# An antibody Fv at the arginine-rich face of a DprA winged helix domain

An arginine on a helix of the target, the DprA winged helix domain-containing protein of Mycobacterium sp. 1245111.1, stood at the edge of a patch of leucines and isoleucines. Two more arginines bordered the same site, where an antibody Fv was modelled. All structures here were computed, and every binding outcome was inferred from them rather than measured.

Target sequence: MAGSRRTGCAKQGEPMSTSANGDELGAQVLNLLQAKDQPLGSILRALAAQGVSRAVASNTIDTLIHQGRIVVTDQRRVQLVRNQPAEAAG

Starting Fv: VH: QVHLVQSGAEVKEPGSSVTVSCKASGGTFSTAIISWVRQAPGQGLEWMGGIDLDSGGTTSAQRFQGRVTFTADESTTTVYMDLSSLRSDDTAVYYCARGLELNFREYLRSYYSGFASWGQGTLVTVSS VL: EIVMTQSPATLSLSSGERATLSCRASRSVNNRLAWYQQKPGQAPRLLIYDASKRATGFSARFAGSGSGTEFTLTISSLQSEDSAIYYCQQFYDDDGLTFGQGTKVEIK

HC and LC mark the antibody's heavy and light chains, each numbered sequentially; residues without a prefix belong to the target. Each round was compared with the reference, the best design up to that point.

## CDR-H3 along the helices

In the first round, HC p.Tyr111Phe stabilized the predicted complex and entered the reference. Both rings lay against Leu44, Arg45 and Arg54. With those partners unchanged, one plausible reading was that the hydroxyl was unnecessary: a plain ring suited a leucine and the hydrocarbon stems of two arginines.

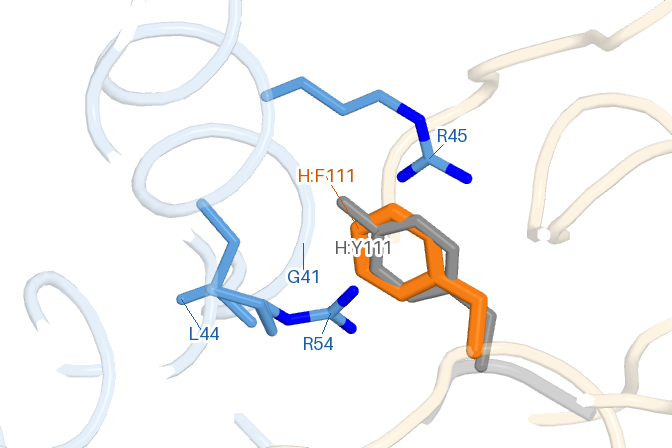
HC p.Tyr111Phe beside Gly41, Leu44, Arg45 and Arg54, with the old side chain gray, the new one orange and target residues blue. Only one of the repeated predictions is pictured each time, with dashes for its possible hydrogen bonds; a bond that most other predictions lack is treated as absent in the text.

Next came HC p.Arg105Pro, which badly hurt predicted binding and was dropped. The arginine had formed a salt bridge with Asp62, whereas proline held no lasting contact. Proline also restricts the backbone and lacks an amide hydrogen, so the cost may have reflected loop shape as much as charge.

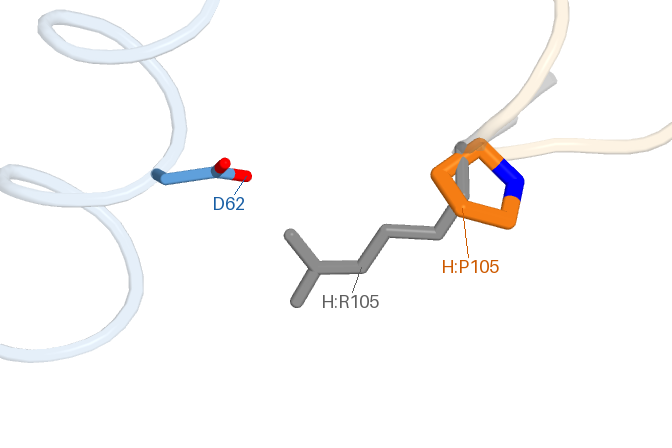
HC p.Arg105Pro near Asp62.

## CDR-H2 and CDR-H1 beside Arg45 and Arg76

Engineered into the reference, HC p.Gly57Ser roughly preserved predicted binding. Serine rested against Arg45, which glycine had only grazed, and HC Thr31 gained contact with Arg76. The extra contact brought no clear benefit, and glycine stayed.

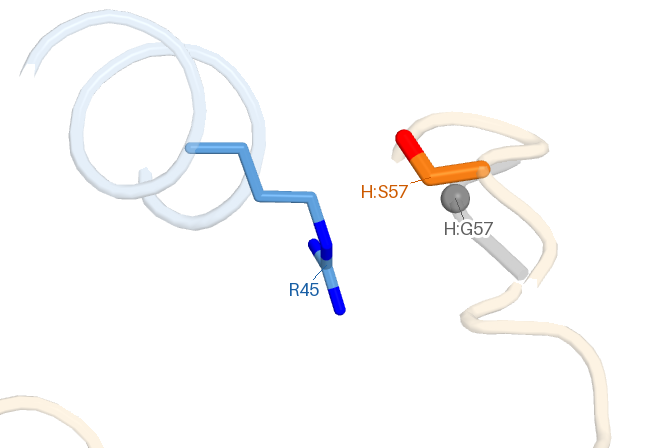
HC p.Gly57Ser beside Arg45.

For HC p.Ile33Leu, the computed change in binding was negligible. Isoleucine had brushed Arg76, and leucine brushed both Arg45 and Arg76. Neither isomer engaged the target closely, and the swap was not kept.

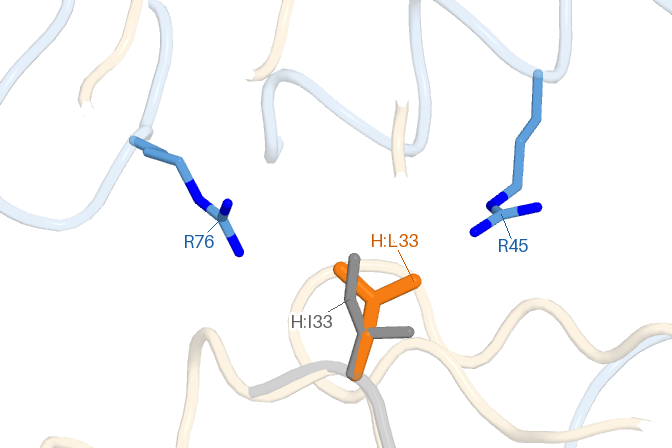
HC p.Ile33Leu near Arg45 and Arg76, with the old binder laid onto the new pose.

## CDR-H3 between helix and strand

The swap HC p.Phe104Trp stabilized the modelled complex and was carried forward. Phenylalanine had covered Ile65 and Val72; tryptophan kept both and reached Leu40 and Arg76. HC Leu108 also gained a backbone hydrogen bond to Ser58. The broader indole probably filled this largely nonpolar surface more completely.

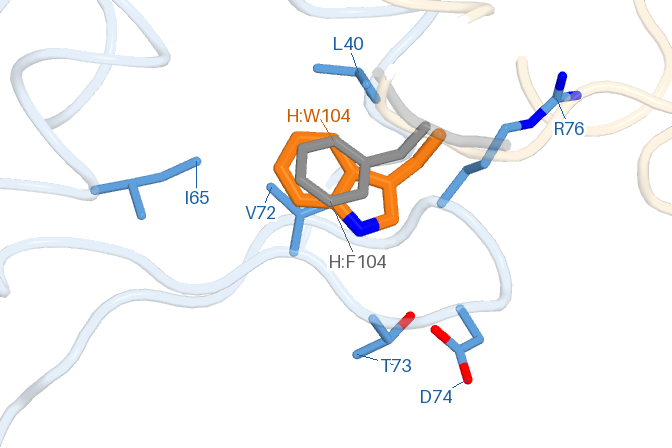
HC p.Phe104Trp among Leu40, Ile65, Val72, Thr73, Asp74 and Arg76, with the old binder laid onto the new pose.

The following round brought HC p.Ser110Asn, which made little difference to predicted binding and was set aside. Both small polar residues merely skimmed Arg54. HC Tyr107 lost its backbone hydrogen bond to that arginine, apparently at little cost.

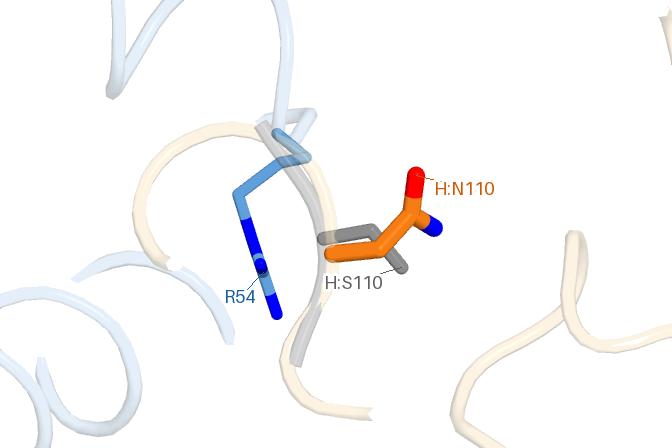
HC p.Ser110Asn near Arg54.

## The rim around Gln75 and Arg45

Introduced into the reference, HC p.Thr31Glu left expected binding about where it had been. Glutamate kept threonine's backbone hydrogen bond to Arg76 and traded contact with Gln75 for contact with Arg76. No salt bridge appeared despite the opposite charges, and threonine was retained.

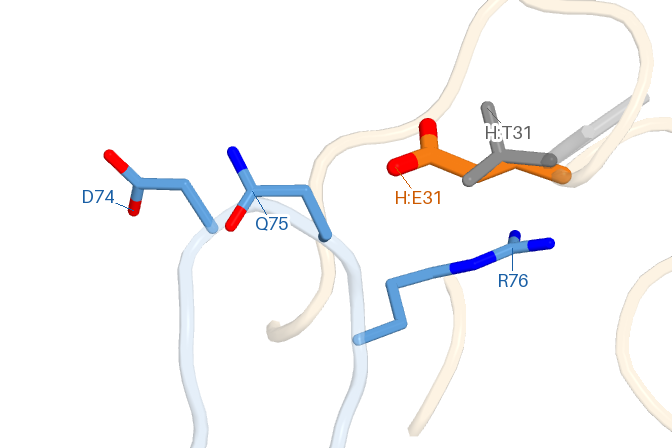
HC p.Thr31Glu beside Asp74, Gln75 and Arg76.

With HC p.Gly57Leu, predicted binding fell steeply, and the swap was discarded. Leucine lay against Arg45, as the tolerated serine had, so that contact did not explain the loss. The position may have had room only for a small residue.

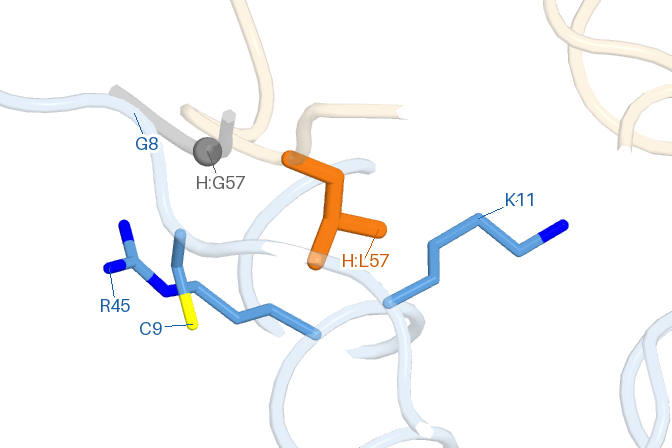
HC p.Gly57Leu with Gly8, Cys9, Lys11 and Arg45.

## Across the helical face

Together, HC p.Ile51Tyr, HC p.Ser55Val, HC p.Tyr107Thr and LC p.Asp94Asn greatly destabilized the predicted complex and were rejected. The variant could not be placed reliably on the target. In the reference, HC Tyr107 had spanned Leu40, Gly41, Leu44 and Arg76, HC Ser55 had touched Gly41 and Ser42, and LC Asp94 had paired with Arg54; HC Ile51 had no regular partner. Losing a broad ring and a charge pair could have been costly, but no single swap could be blamed.

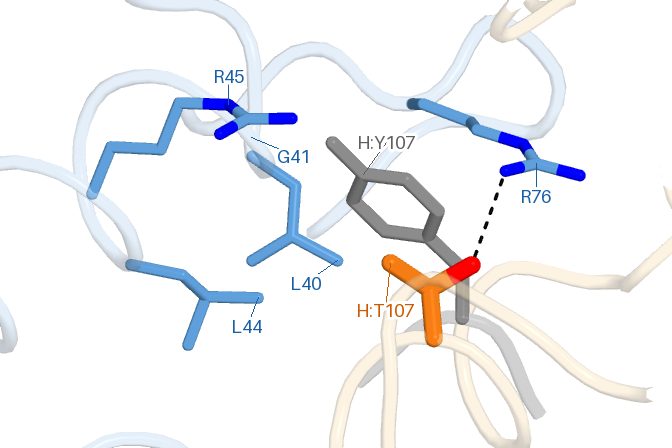
HC p.Tyr107Thr with Leu40, Gly41, Leu44, Arg45 and Arg76.

The next set, HC p.Thr31Arg, HC p.Ser55Asp, HC p.Asn103Thr and LC p.Phe91Leu, helped predicted binding, and all four joined the reference. Where serine had rested on Gly41 and Ser42, HC Asp55 touched Pro39, hydrogen-bonded to Ser42 and its backbone, and formed a salt bridge with Arg45. A short carboxylate suits such a spot, near the start of a helix and beside a positive charge.

HC Arg31 gave up threonine's closer contacts and only grazed Asp74, Gln75 and Arg76. HC Thr103 came lightly against Arg76, while LC position 91 remained without a steady partner. HC Leu102 gained a backbone hydrogen bond to Arg76, although HC Asp52 lost its salt bridge to that residue and HC Trp104 its contact. The new aspartate offered an attractive explanation, but the gain could be assigned only to the group.

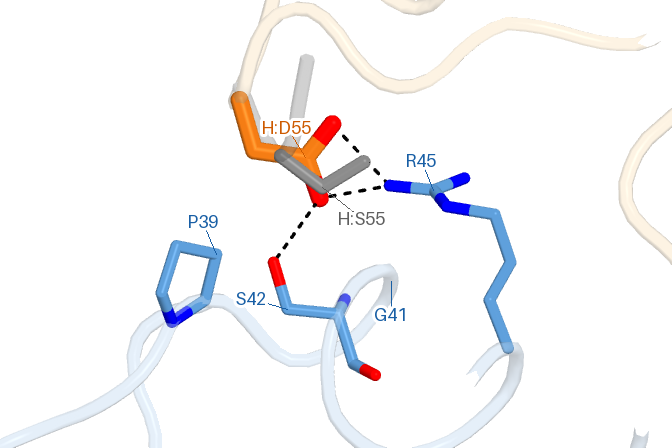
HC p.Ser55Asp beside Pro39, Gly41, Ser42 and Arg45.

## Charges facing Arg45 and Arg76

Built into this reference, HC p.Asp52Asn loosened predicted binding and was not adopted. The salt bridge with Arg45 gave way to faint contacts with Arg45 and Arg76. Hydrogen bonds were also lost from HC Asp55 to Ser42, HC Leu102 to Arg76 and HC Leu108 to Arg54. New contacts from HC Arg31 to Gln75 and Arg76, and from HC Asp55 to Gly41, did not compensate. Since asparagine is nearly the shape of aspartate, the negative charge seemed to be what mattered.

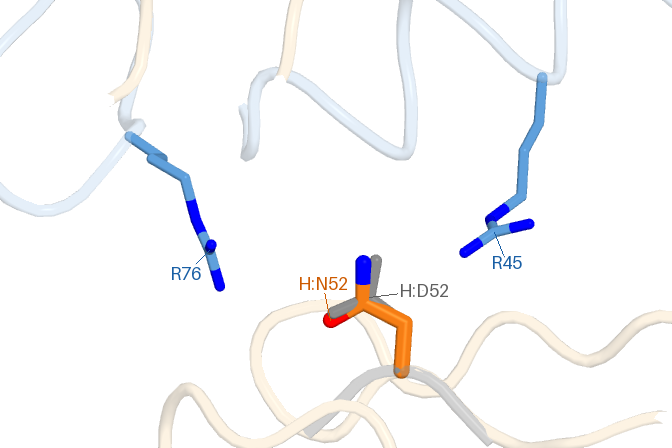
HC p.Asp52Asn near Arg45 and Arg76.

For HC p.Arg31Lys, the models showed essentially no change in binding, and arginine remained. Lysine settled against Arg76, replacing glancing contacts with Asp74, Gln75 and Arg76. Together with the earlier glutamate, this suggested a rim position fairly indifferent to charge.

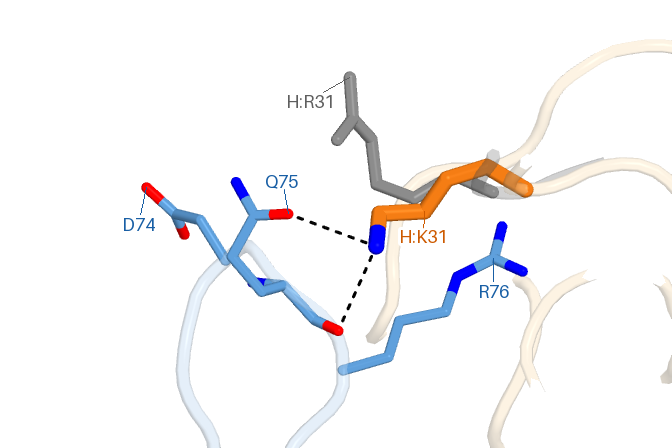
HC p.Arg31Lys near Asp74, Gln75 and Arg76.

## The leucine patch and its charged border

Combined, HC p.Ala32Asn, HC p.Asp52Glu, HC p.Leu108Phe and LC p.Asp94Tyr severely destabilized the modelled complex and were abandoned. No dependable binding geometry emerged. HC Leu108 had nestled among Leu40, Leu44, Ser58 and Ile61, with backbone hydrogen bonds to Arg54 and Ser58. HC Asp52 and LC Asp94 had paired with Arg45 and Arg54, respectively, and HC Ala32 had skimmed Arg76. Every swap added bulk and one removed a charge, so crowding or lost pairing was plausible, though their effects could not be separated.

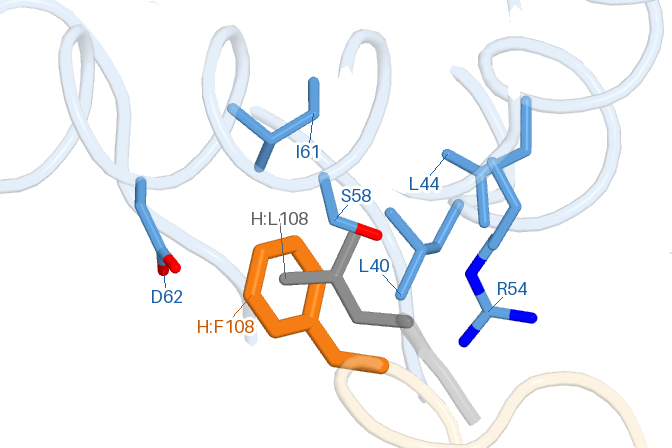
HC p.Leu108Phe with Leu40, Leu44, Arg54, Ser58, Ile61 and Asp62.

Another round joined HC p.Arg31Ile, HC p.Asp52Tyr, HC p.Arg105Asn and HC p.Arg109Gly, which greatly hurt predicted binding and were not kept. The Fv's placement was again uncertain. The swaps removed the charges that had paired HC Asp52 with Arg45 and HC Arg109 with Asp62. HC Arg31 had been marginal, and HC Arg105 by now only brushed Asp62. Loss of the two salt bridges was a reasonable, unproven explanation.

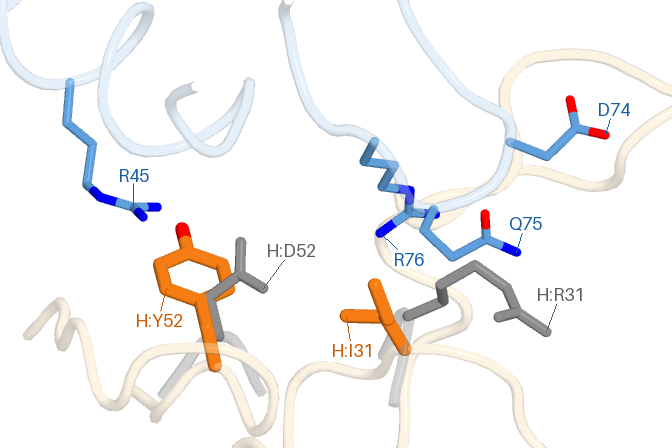
HC p.Asp52Tyr and HC p.Arg31Ile with Arg45, Asp74, Gln75 and Arg76, the variant laid onto the earlier design's pose.

Placed in the reference, HC p.Arg105Asp approximately preserved predicted binding and was not carried forward. It replaced a faint contact with a like charge close to Asp62, while HC Asp52 gained packing against Arg45. Repulsion may have been tolerated because HC Arg109 was available to pair with Asp62. Although the background had changed, this suggested that proline's earlier penalty involved more than a lost charge.

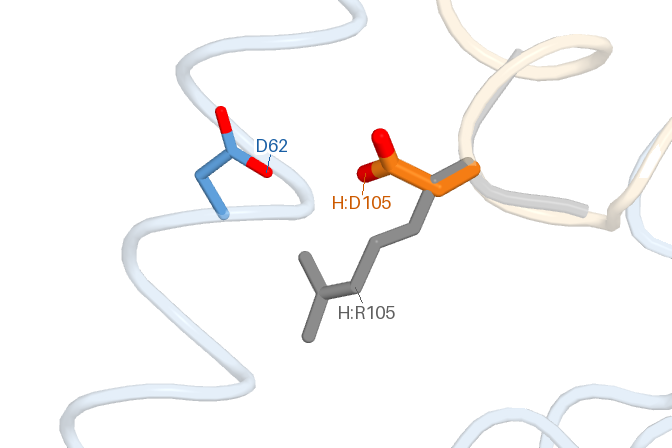
HC p.Arg105Asp near Asp62.

## The assembled interface

The best design carried HC p.Thr31Arg, HC p.Ser55Asp, HC p.Asn103Thr, HC p.Phe104Trp, HC p.Tyr111Phe and LC p.Phe91Leu. It was predicted to bind far better than the starting Fv, with a confidently modelled interface.

Final Fv: VH: QVHLVQSGAEVKEPGSSVTVSCKASGGTFSRAIISWVRQAPGQGLEWMGGIDLDDGGTTSAQRFQGRVTFTADESTTTVYMDLSSLRSDDTAVYYCARGLELTWREYLRSFYSGFASWGQGTLVTVSS VL: EIVMTQSPATLSLSSGERATLSCRASRSVNNRLAWYQQKPGQAPRLLIYDASKRATGFSARFAGSGSGTEFTLTISSLQSEDSAIYYCQQLYDDDGLTFGQGTKVEIK

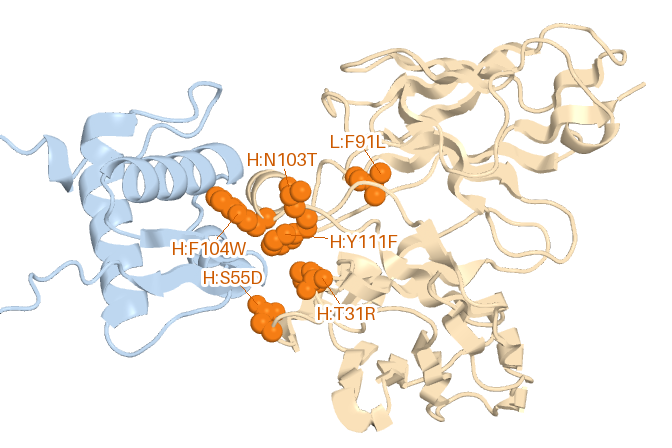
The final complex, with the target pale blue, the binder pale orange and side chains that differ from the start shown as orange spheres.

The predictions favored a hydrophobic CDR-H3 surrounded by complementary charges. Tryptophan at HC 104 covered Ile65 and Val72, and phenylalanine at HC 111 lay on Leu44, Arg45 and Arg54. HC Tyr107 and HC Leu108 filled the patch around Leu40 and Leu44, though neither was tested alone.

At the border, the favored design offered an aspartate to each arginine: HC Asp52 and HC Asp55 to Arg45, HC Asp54 to Arg76, and LC Asp94 to Arg54. HC Arg109 answered Asp62. Of these charges, only that of HC Asp52 was supported by a single swap. HC positions 31, 33 and 110 tolerated the individual swaps tried. The models argued against neutralizing HC Asp52, placing proline at HC 105, or putting a residue as bulky as leucine at HC 57.